Q: The target is an EfeO-type cupredoxin-like domain-containing protein from Vibrio: MVNWAKQWAVIALLMASGVAQANIHQWKETEYQTYSDKTHVKFKLINKFSKTAPFYVRIDDKKFPNKLMLSPDQEIELDITFDTPPGITSVKHVCTLMITGEENDYETCTKLTFKRY

The starting nanobody, numbered sequentially along its chain, is: DVQLQASGGGSVQAGGSLRLSCVASQNVDDDFTLGWYRQVPGSQRERVALIVFRDLYYAGSVEGRFTISRDNAKNSIYLQMNNLKPEDSAVYYCRAKKRGIYWGQGTQVTVSS

Predicted structure:
Amino acid sequence: MVNWAKQWAVIALLMASGVAQANIHQWKETEYQTYSDKTHVKFKLINKFSKTAPFYVRIDDKKFPNKLMLSPDQEIELDITFDTPPGITSVKHVCTLMITGEENDYETCTKLTFKRY
Amino acid sequence: DVQLQASGGGSVQAGGSLRLSCVASQNVDDDFTLGWYRQVPGSQRERVALIVFRDLYYAGSVEGRFTISRDNAKNSIYLQMNNLKPEDSAVYYCRAKKRGIYWGQGTQVTVSS
Repeated sequence: MVNWAKQWAVIALLMASGVAQANIHQWKETEYQTYSDKTHVKFKLINKFSKTAPFYVRIDDKKFPNKLMLSPDQEIELDITFDTPPGITSVKHVCTLMITGEENDYETCTKLTFKRY
Repeated sequence: DVQLQASGGGSVQAGGSLRLSCVASQNVDDDFTLGWYRQVPGSQRERVALIVFRDLYYAGSVEGRFTISRDNAKNSIYLQMNNLKPEDSAVYYCRAKKRGIYWGQGTQVTVSS
């Protein structure tokens, strides 16, 4: 458990302008420059729904089976490692699906860009 | 580019049962979120049941009465609907979601008192 309460650099992809958004991503950066074949990124996933809910991670077309149960206002830091091969700019969409038991699914996505030198 | 073909709707008396089927034109693997939705005229389409990997989720109004399932060998998704009530009357749509969202054409369910 490391330092995730201290990373407030937020790129709010969906700002709540009087509409409650319950599936929040907090990213320090979404554009990366790297010299490594693997790039580690972290973001904070926050449940702003009024009830405990399951969350699922999807990266592009790949869904991950691990069910993340978050209580109201609970925050979890997710650490993701991407392959970033030389000479390629990689674009990845990191998405979380929240199941609320209500009539609609809520999925939040963040676009990441990795320029590999 | 995934086509979904829904069938199995019809008219039934309250307390009856129906089984809806949805056949996909391609393999829908575990990376797809699979579901059944329903819509009455003038309302938004609402989620009835969902499969995420092996996890099943139901709307509260149908829990205990409806069962969603899949048959990978037949590229099919099913909704077993038991103890039907008049308020279950709607057009039912299957959905497969990965990055894109793919809908079936819908099948009408009508439950009479």

A: All structures and binding effects described here are computed by a prediction model, not measured in a laboratory.

Q: What happens with L50Q and D55E, both in the binder's CDR2?

A: The modelled interface deteriorates. Leu50 only grazes the target's Ile99 and Asp105, whereas Gln50 hydrogen-bonds to Asp105, but the binder's Arg47 loses its salt bridge to that residue. Glu55 keeps the salt bridge Asp55 makes with target Lys67, yet gives up the hydrogen bond and packing with target Tyr56. Either edit could be responsible.

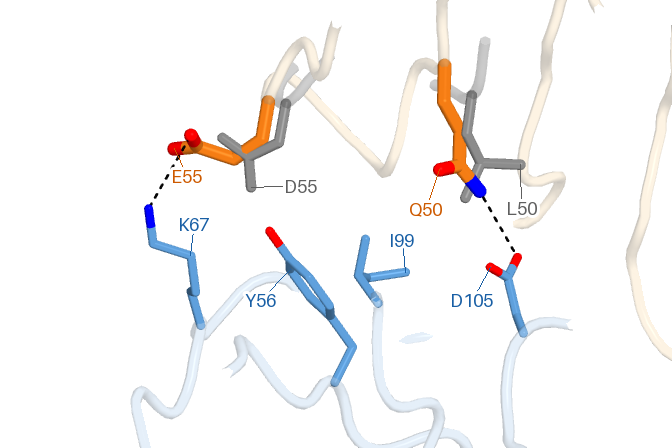
D55E and L50Q near target Tyr56, Lys67, Ile99 and Asp105, with old side chains gray, new ones orange and target residues blue. Dashes in these pictures mark polar contacts in a single prediction; the description keeps to bonds found in a majority of the models.

Q: How does Y57L, also in CDR2, fare?

A: It is far less likely to bind, by the model, which cannot place it reliably. Tyr57 lies against the target's Pro54, Tyr56 and Ile99 and hydrogen-bonds to Tyr56. Leucine is hydrophobic too, but probably cannot replace the broad ring and its hydroxyl.

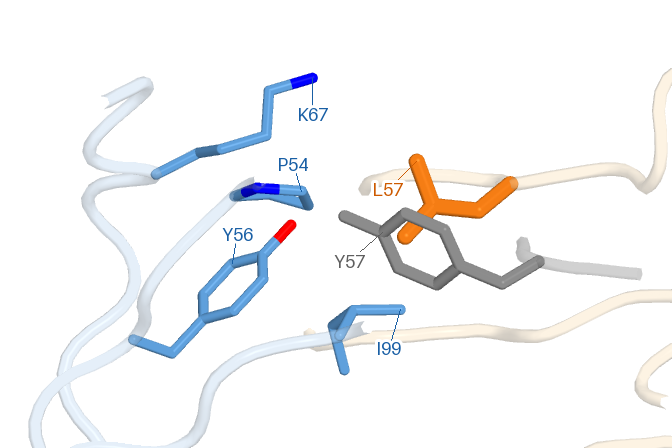
Y57L with target Pro54, Tyr56, Lys67 and Ile99.

Q: And D55G?

A: This is expected to reduce affinity greatly, and no dependable binding position emerges. Glycine has no side chain to meet the target's Tyr56 or Lys67, and its flexibility may also loosen CDR2.

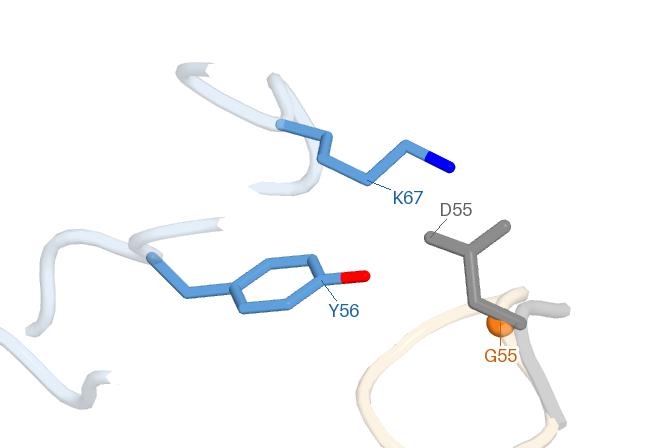
D55G laid onto the earlier design's pose, with target Tyr56 and Lys67.

Q: What about Y57E with K97R in CDR3?

A: The modelled interface deteriorates severely, leaving the complex too uncertain to read new contacts. Glutamate puts a charge where Tyr57 covers a largely hydrophobic patch. Arginine keeps the charge of Lys97, which pairs with target Glu107 near the like-charged Arg58. The leucine result makes losing Tyr57 a plausible cause, though this round does not separate the edits.

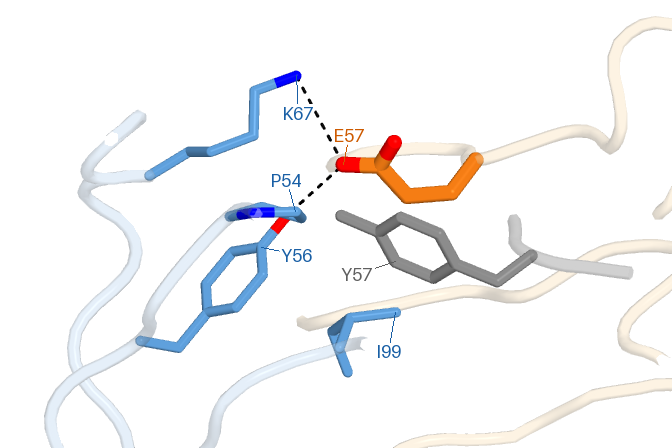
Y57E with target Pro54, Tyr56, Lys67 and Ile99.

Q: What do L50K and F53E do to CDR2?

A: By the model, the variant is much less likely to bind, and its placement is unreliable. Phe53 rests against the target's Lys63, Phe64 and Pro65, and Leu50 is near target Ile99. Charging both hydrophobic positions probably makes them costly to bury, but their shares are unknown.

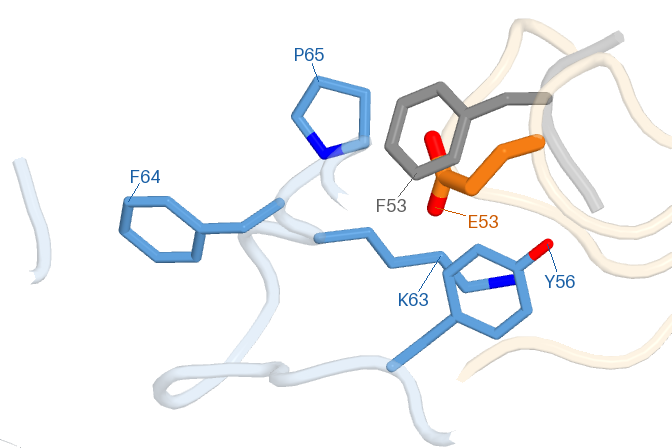
F53E with target Tyr56, Lys63, Phe64 and Pro65.

Q: Does F32Y in CDR1 make a difference?

A: Expected affinity is about the same, so the starting design remains the template, the best so far on which edits are made. Both rings merely brush target Lys63, and the added hydroxyl finds no partner on the target.

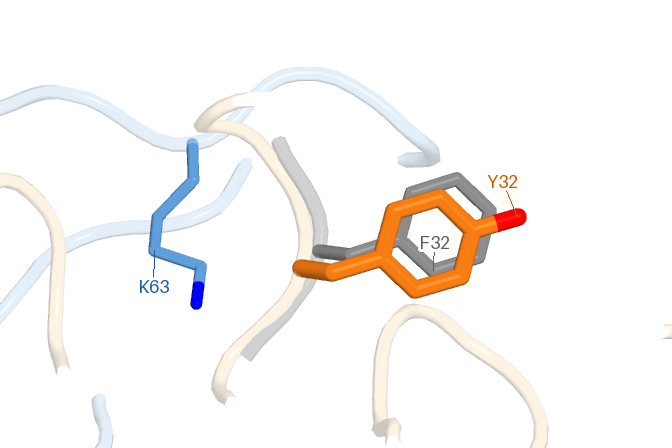
F32Y beside target Lys63.

Q: What about its neighbour, with D31N?

A: The modelled interface improves, and this becomes the template. Asp31 has packing and a salt bridge with target Lys62, plus hydrogen bonds to Lys63. Asn31 retains only a hydrogen bond to the Lys63 backbone, so the contacts do not explain the gain. Removing a negative charge near the target's Asp61 may help.

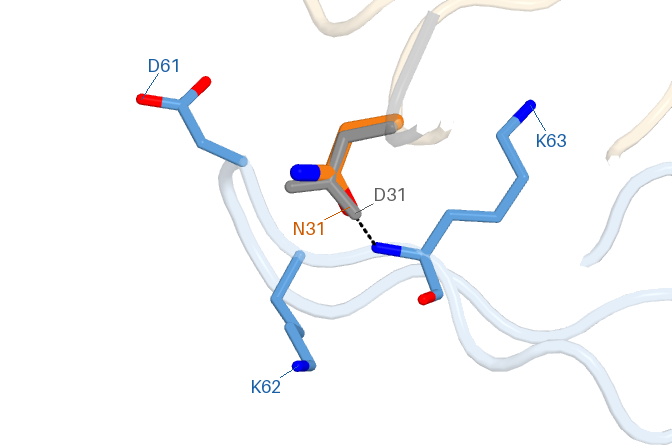
D31N with target Asp61, Lys62 and Lys63.

Q: How do T33S in CDR1 and A59V in CDR2 compare with that template?

A: The modelled interface holds roughly level, and neither edit is kept. Ser33 loses the hydrogen bond from Thr33 to target Lys63. Val59 skims target Gly101, where alanine has no stable contact, and the binder's Arg47 gains a hydrogen bond to the backbone of target Thr100. These changes may offset each other, or may all matter little.

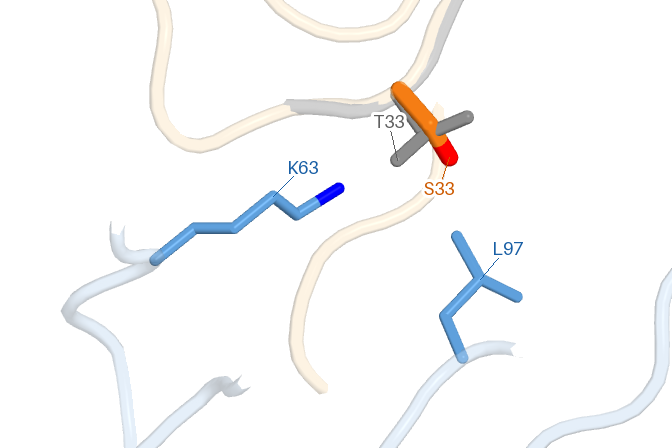
T33S with target Lys63 and Leu97.

Q: And N31S together with D55E?

A: The pair is expected to reduce affinity sharply. The shorter Ser31 loses the hydrogen bond to the backbone of target Lys63. Glu55 forms a salt bridge with target Lys67 but drops the hydrogen bond to Tyr56. Both rounds containing Glu55 lose that bond, suggesting the longer side chain fits poorly, though it is never tested alone.

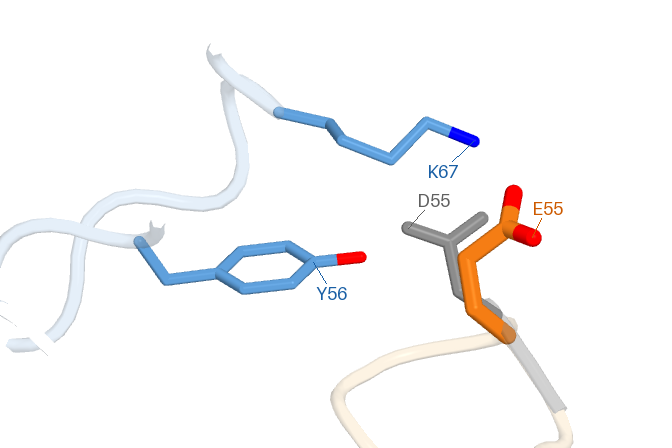
D55E with target Tyr56 and Lys67.

Q: In CDR3, what comes of K98Y and R99Q?

A: This variant is less likely to bind, by the model. Lys98 sits against target Asp61 and makes a backbone hydrogen bond to target Arg58; Tyr98 loses the bond and hardly reaches Asp61. Gln99 trades Arg99's salt bridge with Asp61 for a hydrogen bond and leaves target Asp60. Further away, the binder's Asn31 loses its bond to Lys63, and its Tyr37 and Arg95 lose theirs to target Asp105, suggesting a wider shift.

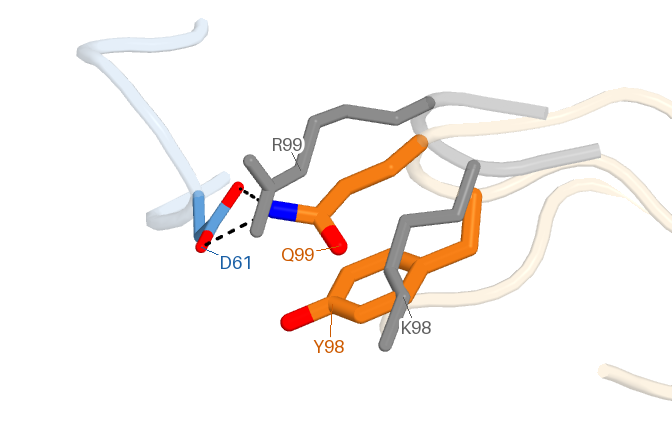
R99Q and K98Y near target Asp61, with the old binder laid onto the new pose.

Q: What is the effect of F32W with R99Y?

A: The modelled interface deteriorates. Trp32, like phenylalanine, makes only glancing contact with target Lys63. Tyr99 lies against the target's Asp60 and Asp61 but cannot form arginine's salt bridge. That loss seems to outweigh an apparent relief, as binder Lys97 is no longer close to target Arg58, although the bulky tryptophan could also contribute.

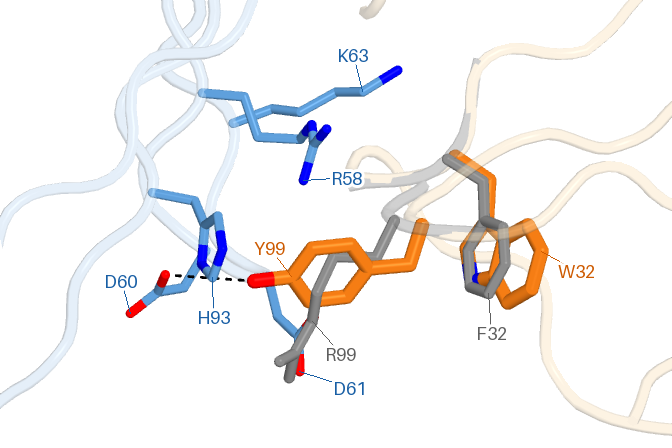
R99Y and F32W with target Arg58, Asp60, Asp61, Lys63 and His93.

Q: What about D55S and K97R?

A: Together they are expected to reduce affinity. Ser55 hydrogen-bonds to the target's Tyr56 and Lys67, while Arg97 moves away from target Arg58 and switches its salt bridge from Glu107 to Asp105. These reasonable contacts do not clearly explain the decline. Perhaps leaving Glu107 is costly when the binder's Arg95 already pairs with Asp105.

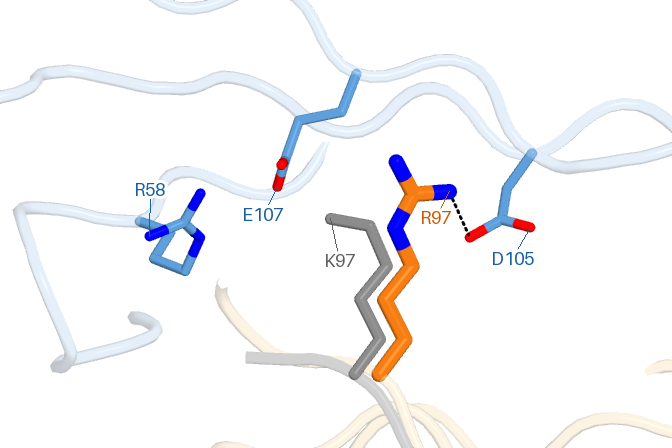
K97R with target Arg58, Asp105 and Glu107.

Q: How does the design respond to F53L and K98L?

A: The edits are expected to enhance affinity, and both join Asn31 in the template. Leu53 keeps the contacts with target Lys63 and Pro65 and exchanges Phe64 for Tyr56. Leu98 preserves the backbone hydrogen bond to target Arg58 and the packing against Asp61. Elsewhere, Asn31 gains contact with Asp61 and a further hydrogen bond to Lys63, and binder Arg47 bonds to the backbone of target Thr100. The leucines may let the loops settle more snugly, but neither can be credited alone.

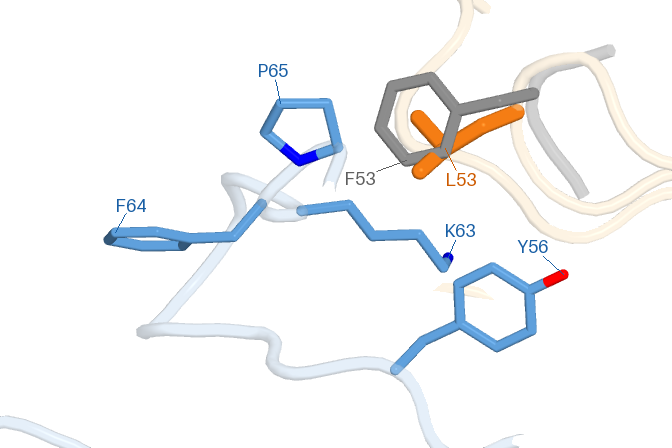
F53L with target Tyr56, Lys63, Phe64 and Pro65.

Q: Back in CDR2, what do V52Q and Y57I do?

A: The model makes this variant far less likely to bind. Val52 nestles against the target's Tyr56, Lys63 and Leu97; Gln52 swaps Leu97 for Ile99 and adds a hydrogen bond to Lys63. Ile57 keeps only Ile99, abandoning Pro54 and Tyr56. Binder Leu50 gains packing against Ile99, but Asp55 loses its packing with Tyr56 and Tyr37 its bond to Asp105. The result again fits a need for Tyr57, though glutamine may share the blame.

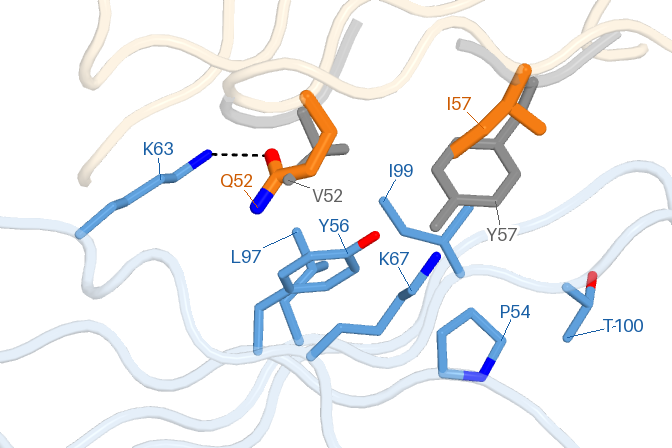
V52Q and Y57I with target Pro54, Tyr56, Lys63, Lys67, Leu97, Ile99 and Thr100.

Q: What happens with L98F alone?

A: The modelled interface deteriorates badly. Phe98 still meets target Asp61, but the backbone hydrogen bond to Arg58 is gone. The binder's Asn31 also loses its packing with Asp61 and Lys62, and Val52 with Lys63. The ring probably takes up too much room for the neighbouring loops to seat well.

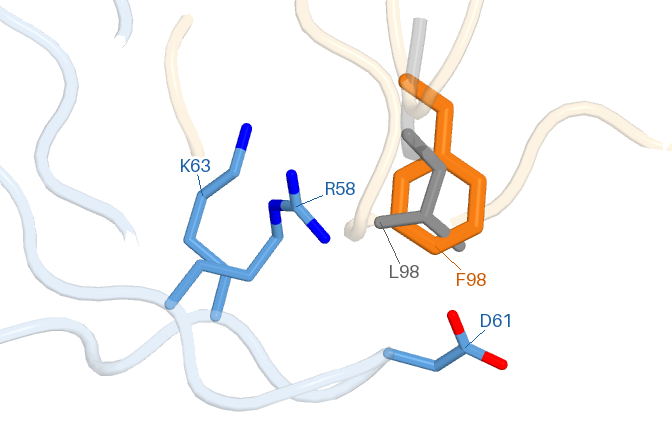
L98F with target Arg58, Asp61 and Lys63.

Q: And N31D with L98R?

A: The variant is less likely to bind, by the model. Asp31 regains its salt bridge with target Lys62 but loses contact with Asp61, and Asp55 gains packing against target Lys67. Arg98 forms a salt bridge with Asp61, while Arg99 loses its own and the backbone bond to Arg58 disappears. The two arginines may compete for one partner, and the earlier comparison at position 31 also favors asparagine.

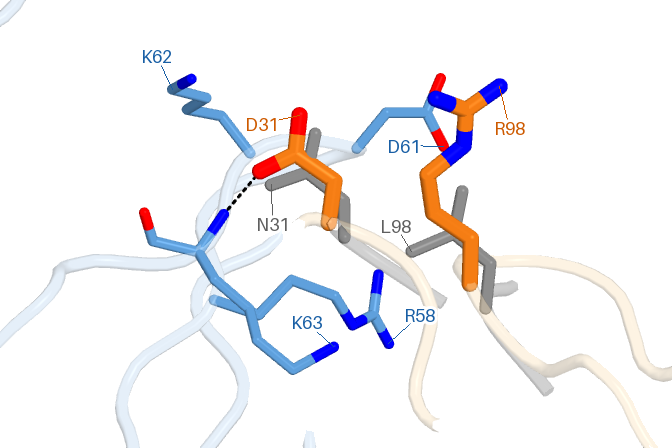
N31D and L98R with target Arg58, Asp61, Lys62 and Lys63.

Q: What does L98H do?

A: It is expected to reduce affinity. His98 stays against target Asp61 and hydrogen-bonds to its backbone, but the bond to Arg58 is lost, as is Asn31's packing with Asp61. Tyrosine, phenylalanine, arginine and histidine at position 98 all come with loss of the Arg58 bond, which suggests that it matters more than an added polar contact.

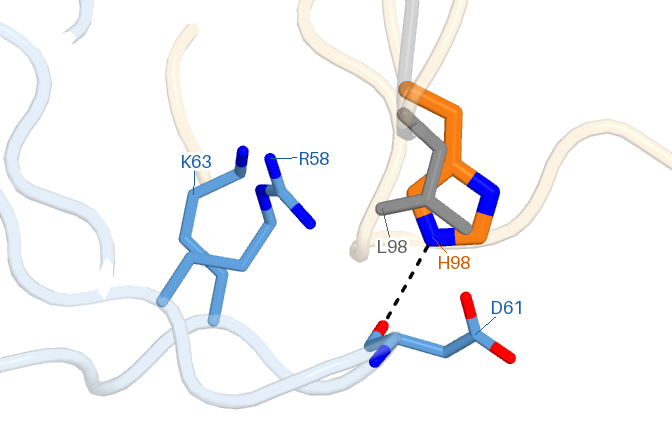
L98H with target Arg58, Asp61 and Lys63.

Q: Which design is best overall?

A: The template carrying D31N, F53L and K98L, which has a confidently modelled interface and is far more likely to bind than the start, by the model. Its sequence is: DVQLQASGGGSVQAGGSLRLSCVASQNVDDNFTLGWYRQVPGSQRERVALIVLRDLYYAGSVEGRFTISRDNAKNSIYLQMNNLKPEDSAVYYCRAKLRGIYWGQGTQVTVSS

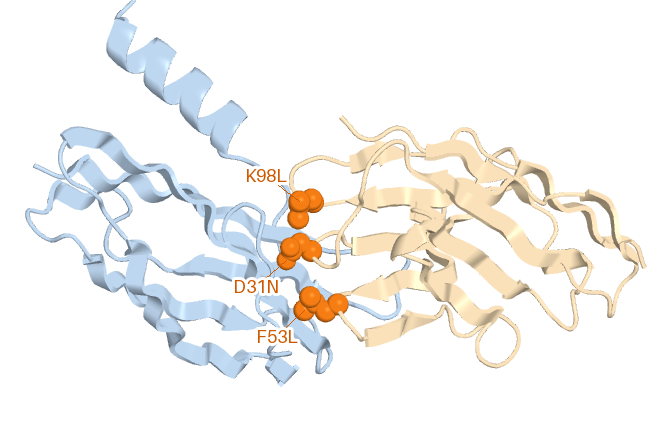
The whole final complex, with the target pale blue, the binder pale orange and side chains that differ from the start as orange spheres.

Q: What does this target want from a binder?

A: The predictions favor a CDR2 fitted around the target's Tyr56. That means the ring and hydroxyl of Tyr57 over target Pro54, Tyr56 and Ile99, a short, hydrogen-bonding Asp55, and compact hydrophobic side chains at 52 and 53. Along the target loop from Asp60 to Lys63, they favor a neutral Asn31, a Leu98 that keeps its backbone bond to Arg58, and a positive Arg99 paired with Asp61.

In the best model, binder Lys97 pairs with target Glu107, and Arg95 and framework Tyr37 hold Asp105. Framework Arg47 bonds to the backbone of target Thr100 and Glu102, though positions 37, 47 and 95 are never edited. Positions 32, 33 and 59 appear to tolerate conservative changes.

The predictions argue against replacing Tyr57, removing or lengthening the side chain at 55, charging positions 50 and 53 together, or putting a ring at 98. They also give no reason to chase salt bridges at the expense of packing and backbone hydrogen bonds.